The starting design was a nanobody directed at a nonstructural protein from an unclassified member of the Microviridae. Residues are numbered sequentially along each chain, without an antibody numbering scheme.

Target sequence: MKHVVCAVRDSAMGAYMRPFFVPSTGMAVRSFSDEVNRKGEDNAIASHPEDYEIWHVADFDDVSGAFVSPDVGCVRLARAKDLVKEAL

Starting nanobody: QVQLQESGGGLVQAGGSLRLSCAASAANLGFPEMGWYRQAPGKERAAAAAASLDGFTTAADSVKGRFTISRDNAKNTVYLQMNSLKPEDTAVYYCAAERMFTNSGPYWGQGTQVTVSS

Structure prediction before any mutation:
């Protein structure tokens, strides 16, 4: 069975943050959208949505133990700036 | 901001069972990993068991087959069923929830004492 691995990319730093397993890429985008729009304390993604993206970086195959990447590398799922909802 | 509320600790005889629970206050955030660490007197805090959002579970060798971790993603709650308890399981058990969108490390609970008498 393959398990989805995602990470946030910080384009200002040119680096990916710590990757994580998630049930699906759709769930990753939904959770990322919620984070982009979360009011509250220290939220760098909400403060600078132009700098952050959510990426599908690999799948993990639990039979072989291999991480498998798309042929062209990591796949951008969404940009935070495109998920910002207008002021509530 | 996010608070982890632990419950279920206490005093139990060797061979007994306890079930710990830990609920996160922020229902709309996913946590890639939730789990339990324990710290026995005079020792460093060590991982006991963890569950990923997508269903992976891990457990330390010392508790495999005795402790079972599960989680309810809709409630952001993780459970630790501890069976066949031994005196060496005596420790403060801390809930931890990894953050999805930052490198800032996990949220931590305040800890719950588990004491196993012989």
């Amino acid at each position: 069975m393959k398990h989805v691995v995602c990470a946030v990319r910080d384009s200002a730093m040119g680096a990916y943050m710590r990757p994580f397993f998630v049930p699906s890429t759709g769930m990753a985008v939904r959770s990322f959208s919620d984070e982009v729009n979360r009011k509250g304390e220290d939220n760098a993604i909400a403060s600078h949505p132009e700098d952050y993206e959510i990426w599908h970086v690999a799948d993990f195959d639990d039979v072989s133990g291999a991480f498998v990447s798309p042929d062209v590398g990591c796949v951008r799922l969404a940009r935070a700036k495109d998920l910002v909802k207008e002021a509530l | 901001q996010v608070q982890l509320q632990e419950s279920g600790g206490g005093l139990v005889q060797a061979g007994g069972s306890l079930r710990l629970s830990c609920a996160a206050s922020a229902a709309n955030l996913g946590f890639p990993e939730m789990g339990w660490y324990r710290q026995a007197p005079g020792k460093e805090r060590a991982a006991a068991a963890a569950a990923s959002l997508d269903g992976f579970t891990t457990a330390a060798d010392s508790v495999k087959g005795r402790f079972t971790i599960s989680r309810d993603n809709a409630k952001n709650t993780v459970y630790l069923q501890m069976n066949s308890l031994k005196p060496e399981d005596t420790a403060v058990y801390y809930c931890a929830a990894e953050r999805m969108f930052t490198n800032s490390g996990p949220y931590w609970g305040q800890g719950t004492q588990v004491t196993v008498s012989s």

All structures and binding effects here were computed rather than measured, and they may be mistaken.

The nanobody sat along a target loop running from M17 to P23. Its CDR2 covered the F21 to P23 end and nearby H3, while CDR1 touched F20 and R38. CDR3 met the R18 end and set the binder's F101 among the target's V8, S31, F32, E35 and I45. Every mutation below was made in the binder, and each step was compared with the reference, the best design up to that point.

The first step combined L53H and F56D in CDR2. L53 had rested on the target's P23 and M27, and F56 on H3, F21 and F60. With both in place, the binder was predicted to underperform the reference. It could not be placed reliably, but polar groups plausibly suited this largely nonpolar patch poorly.

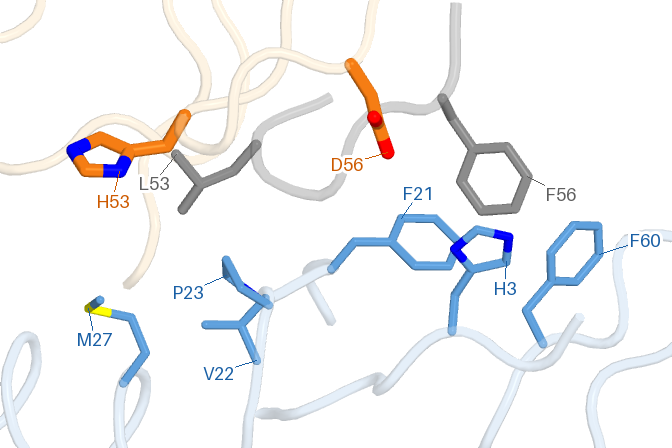
L53H and F56D near the target's H3, F21, P23, M27 and F60, with old side chains gray, new ones orange and target residues blue. These views use one predicted model apiece and draw its polar contacts as dashes; the text counts only contacts that most of the models share.

Next, F56P replaced the same ring, while E98Q neutralized a CDR3 glutamate that formed a salt bridge with the target's R18. This variant was predicted to bind about as strongly as the reference, which was retained. Its pose was uncertain, though the tie suggested that neither the ring nor the bridge was indispensable.

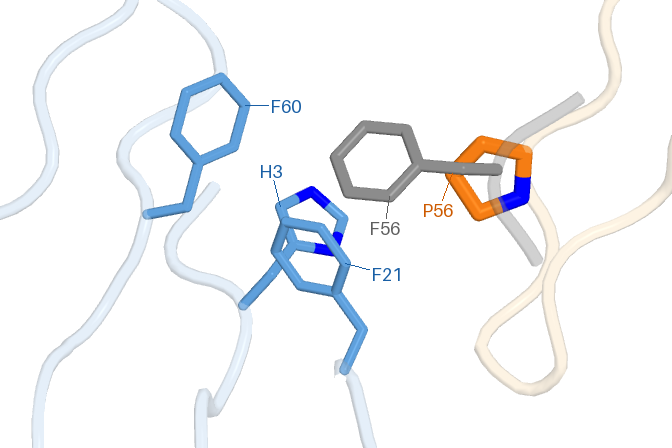
F56P beside the target's H3, F21 and F60.

P32Y changed a CDR1 proline lying against the target's F20. Once it was made, the modelled interaction was undermined. No dependable pose emerged, and tyrosine may simply have been too large for the space.

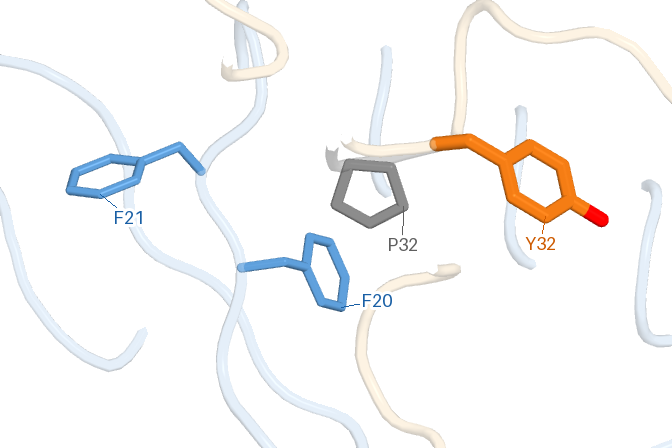
P32Y laid onto the earlier pose, near the target's F20 and F21.

E98D then shortened the partner of the target's R18, and T102L replaced a threonine that grazed M17 and R18. If both were made, binding would be expected to suffer. Without a clear placement, the cost could not be assigned to either the shorter acid or the bulkier leucine.

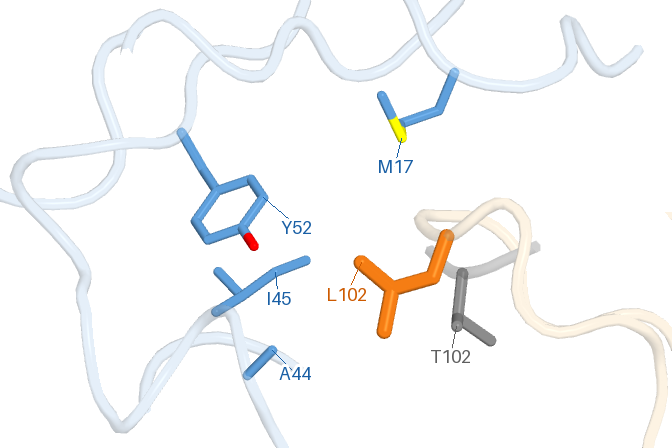
T102L near the target's M17, A44, I45 and Y52.

The following step joined N28D, P32I, L53F and S104D. N28 had brushed the target's D34, P32 lay on F20, L53 lay on P23 and M27, and S104 had no lasting partner. Compared with the reference, the set was predicted to enhance affinity, and it became the new reference. D28 packed against the target's R38 and made backbone hydrogen bonds with R38 and K39, a basic stretch that should welcome an acid. The binder's F31 also gained contact with S31 and D34, and its S52 with F21. However, I32 had no stable contact, F53 only skimmed F21, and D104 approached the like-charged D42. The binder's F101 and N103 also lost their packing on I45 and M17. No single mutation could claim the gain.

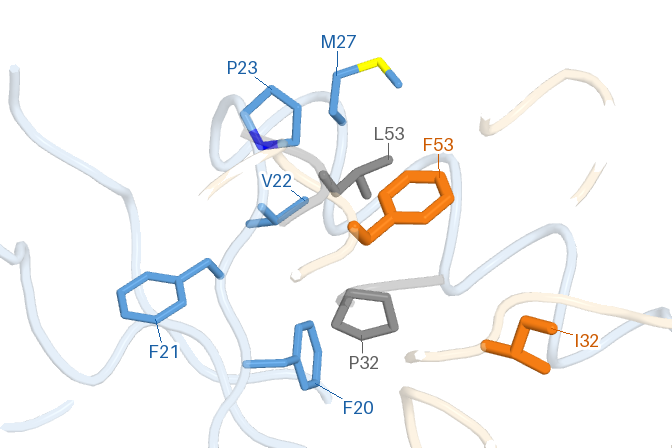
L53F and P32I near the target's F20, F21, V22, P23 and M27.

L29R altered a leucine at the edge of the target's R38, and D104S removed the acid near D42. With these mutations, predicted binding weakened. The pose was unresolved, but an arginine close to R38 might have cost more than any relief near D42 could repay.

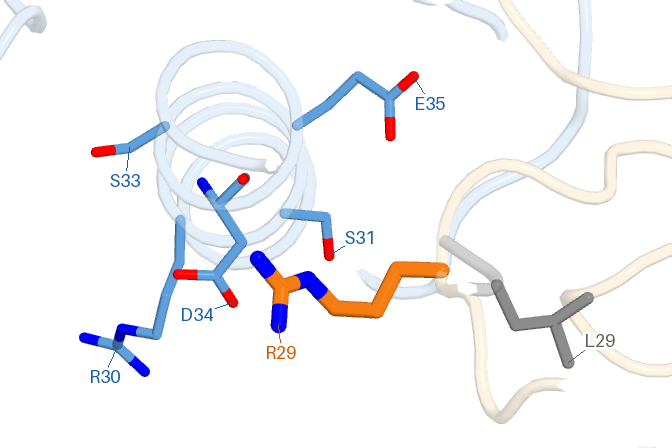
L29R laid onto the earlier pose, near the target's R30, S31, D34 and E35.

G30L added a side chain to a CDR1 glycine that scarcely reached the target's E35 and R38. With it in place, the binder was predicted to outperform the reference, and the mutation was kept. L30 packed on the target's helix at S31. The binder's L29, I32 and F53 settled onto R38, F20 and V22 respectively, while D28 and F31 lost packing contacts. Leucine apparently filled open space and helped reseat the loops.

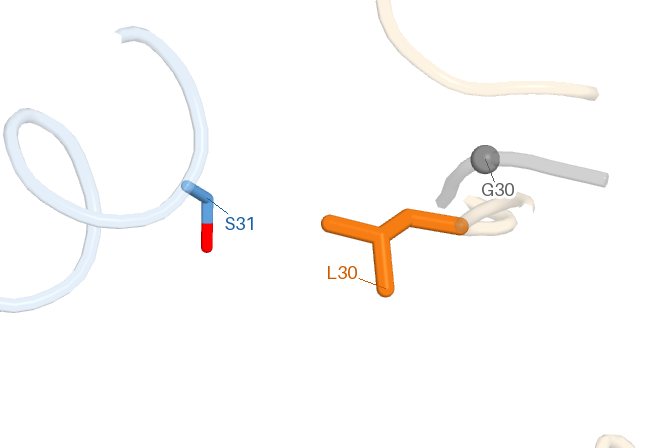
G30L beside the target's S31, with the old binder laid onto the new pose.

D28N was then paired with S52T. D28 by now touched the target's R38 only lightly, and S52 rested on F21. The variant was predicted to bind less strongly. N28 still grazed R38, but T52 held no regular contact and the binder's F53 left V22. Either the lost charge or threonine's extra branch could have been responsible.

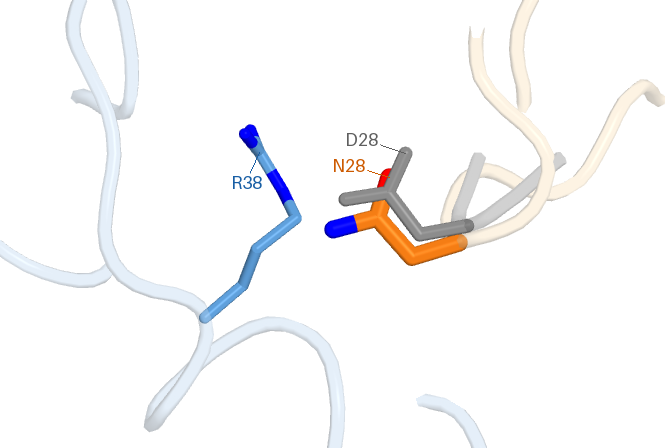
D28N beside the target's R38.

F56V shrank the ring on the target's H3 and F60, while F101Y added a hydroxyl to the ring enclosed by V8, F20, S31, F32, E35 and I45. Once both were made, the computed interaction was severely undermined, and no trustworthy pose remained. Burying a hydroxyl in a mostly hydrophobic pocket is costly, so Y101 was a reasonable suspect, although V56 could have contributed.

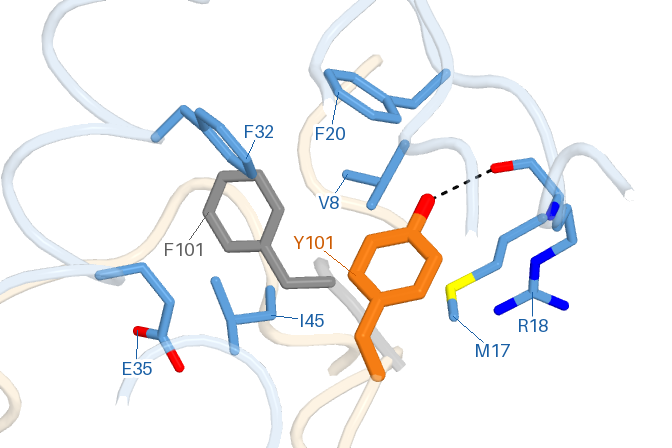
F101Y among the target's V8, F20, F32, E35 and I45.

M100F replaced a methionine lying on the target's F20, and D104E lengthened an acid just touching R18. If these were made, binding would be expected to be badly compromised. The structure was too uncertain to separate a crowded ring from a misplaced charge.

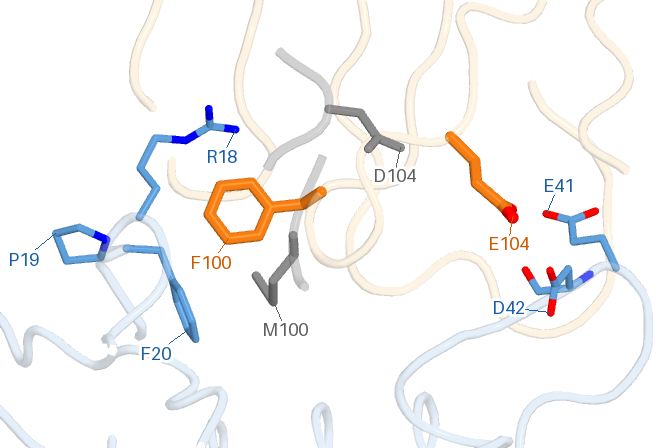
M100F and D104E near the target's R18, F20, E41 and D42.

M100W changed that methionine on the target's F20 by itself. Compared with the reference, it was predicted to reduce affinity sharply. The binder again lacked a reliable placement, but both aromatic substitutions fitted the idea that this space suited a slim, flexible chain.

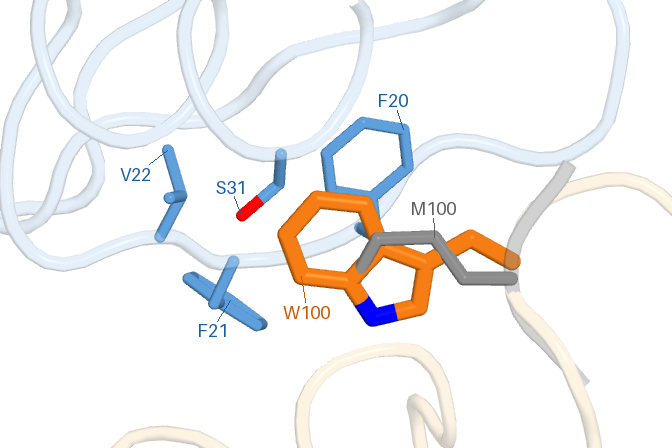
M100W near the target's F20, F21, V22 and S31.

E98L removed the salt bridge to the target's R18, and G105P replaced a glycine that glanced off the same residue. With this pair, predicted binding improved, and both were carried forward. L98 packed on R18, whose long side chain offers nonpolar surface as well as charge. The binder's R99 gained a backbone hydrogen bond to R18 and its D28 regained packing on R38, while its D54 lost a hydrogen bond to H3. P105 had no persistent target contact, so any benefit may have come from stiffening CDR3.

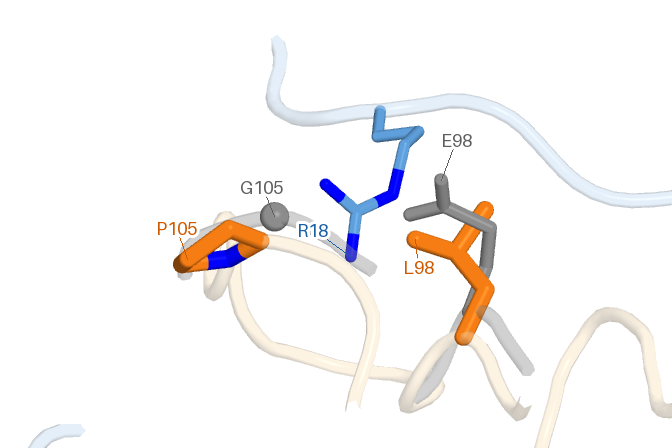
E98L and G105P beside the target's R18.

L98F enlarged the leucine on the target's R18. It came with R99M, replacing an arginine that made a backbone hydrogen bond to R18, paired with E35 and sat near the like-charged R38. With both in place, the binder was expected to underperform the reference. F98 hardly met R18, M99 kept the backbone bond but lost the salt bridge, and the binder's D28 slipped from R38. Looser packing and lost charge were both possible causes.

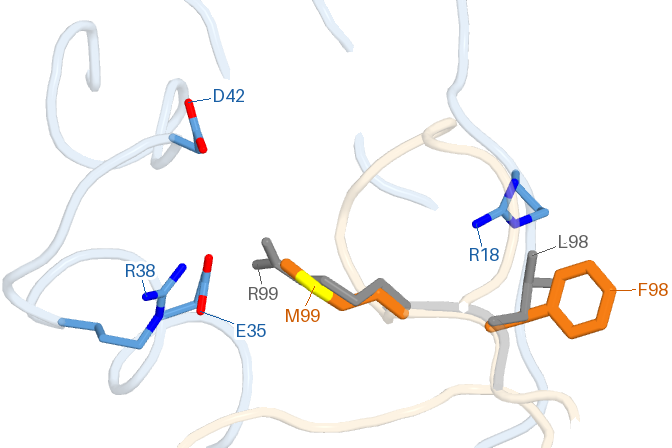
R99M and L98F near the target's R18, E35, R38 and D42.

S52A removed the hydroxyl from a CDR2 serine that no longer made consistent target contact. The variant was predicted to bind more strongly, and it became the reference. A52 packed on the target's F21, and the binder's D54 recovered its hydrogen bond to H3. A small nonpolar group seemed to fit against this ring better than serine or threonine.

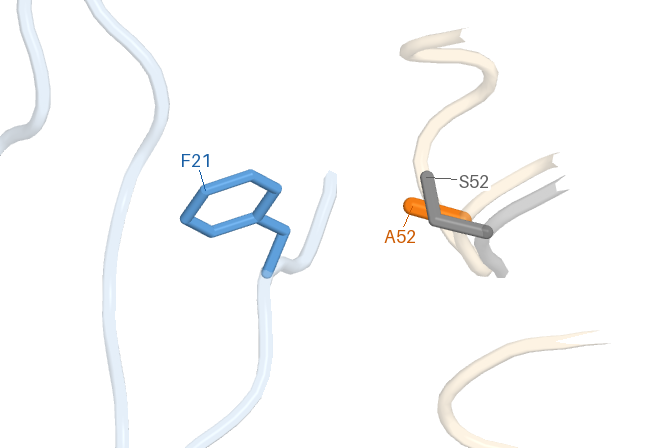
S52A beside the target's F21.

F53D, D54I, F56Q and D104F were introduced together. F53 had covered the target's V22 and P23, while D54 bonded to H3 and lay along F21 to P23. F56 touched H3, F21, F60 and D62, and D104 made a backbone hydrogen bond with R18. Once all were made, the predicted interaction was greatly undermined. No credible pose was found, but the mutations had reversed much of CDR2's pattern of polar and nonpolar groups.

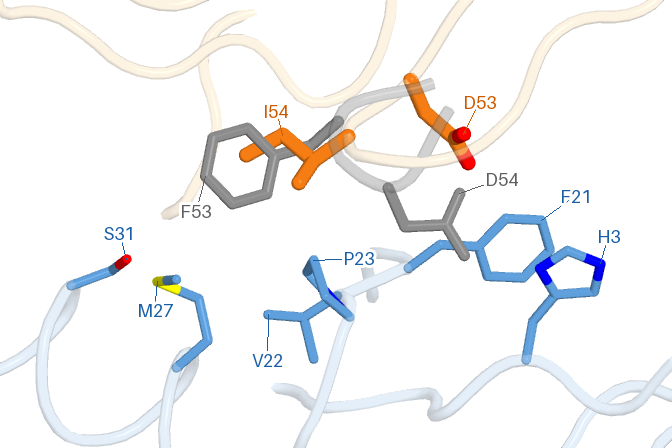
D54I and F53D laid onto the earlier pose, near the target's H3, F21, V22 and P23.

R99K swapped one positive side chain for another at the position contacting the target's R18 and E35. If it were made, binding would be expected to remain about the same, so the reference stayed. K99 lost both the salt bridge and the backbone bond while remaining near R38, which suggested that those contacts were not essential.

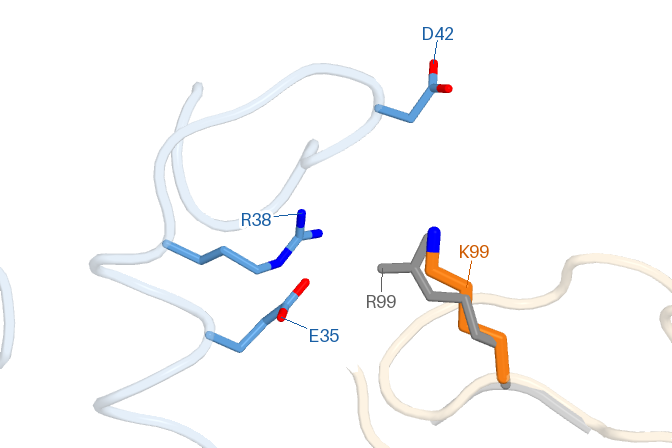
R99K near the target's E35, R38 and D42.

M100V and F101P replaced the methionine on the target's F20 and the ring among V8, F20, S31, F32 and E35. Compared with the reference, they were predicted to reduce affinity markedly. The pose was indeterminate, but shorter side chains would likely leave the hydrophobic site underfilled, and proline could distort the loop.

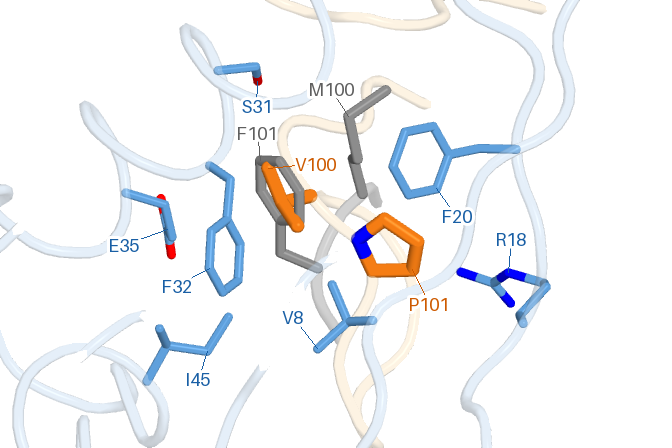
F101P and M100V near the target's V8, F20, S31, F32 and E35.

R99S shortened the arginine paired with the target's E35, and T102V made a polar threonine nonpolar. Both original residues had backbone hydrogen bonds with R18. With these mutations, predicted binding weakened greatly. The binder could not be positioned with confidence, leaving the cause open, though CDR3 may have lost its shape along R18.

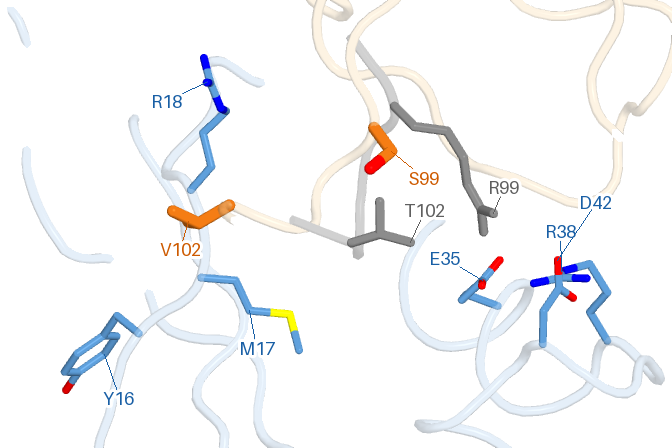
R99S and T102V near the target's M17, R18, E35 and R38.

The best design overall was the reference reached with S52A, carrying N28D, G30L, P32I, S52A, L53F, E98L, S104D and G105P. It was predicted to bind far better than the starting nanobody, although confidence in its interface was only moderate.

Final nanobody: QVQLQESGGGLVQAGGSLRLSCAASAADLLFIEMGWYRQAPGKERAAAAAAAFDGFTTAADSVKGRFTISRDNAKNTVYLQMNSLKPEDTAVYYCAALRMFTNDPPYWGQGTQVTVSS

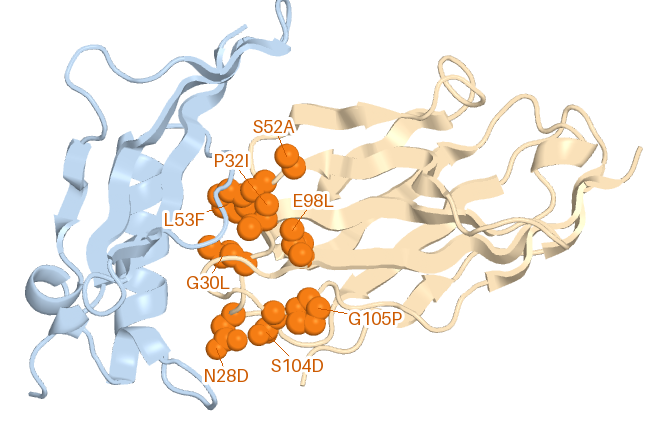
The final complex, with the target pale blue, the binder pale orange and side chains that differ from the start as orange spheres.

Taken together, the predictions favored a binder with M100 on the target's F20 and F101 in the pocket around V8 and F32. They also favored leucine at binder position 30 against the target's S31, and alanine at 52 against F21. These two gains were each shown by a single mutation.

Other preferences rested on combined mutations or contacts alone. The binder's D28 and L29 lay by the target's R38, while F53, D54 and F56 covered F21 to P23, with D54 bonding to H3. The target's R18 accepted packing from L98 and backbone hydrogen bonds along CDR3, and either arginine or lysine served at binder position 99. The predictions argued against large rings at binder positions 32 and 100 and, less directly, against replacing F101 or making the nonpolar contacts of CDR2 polar.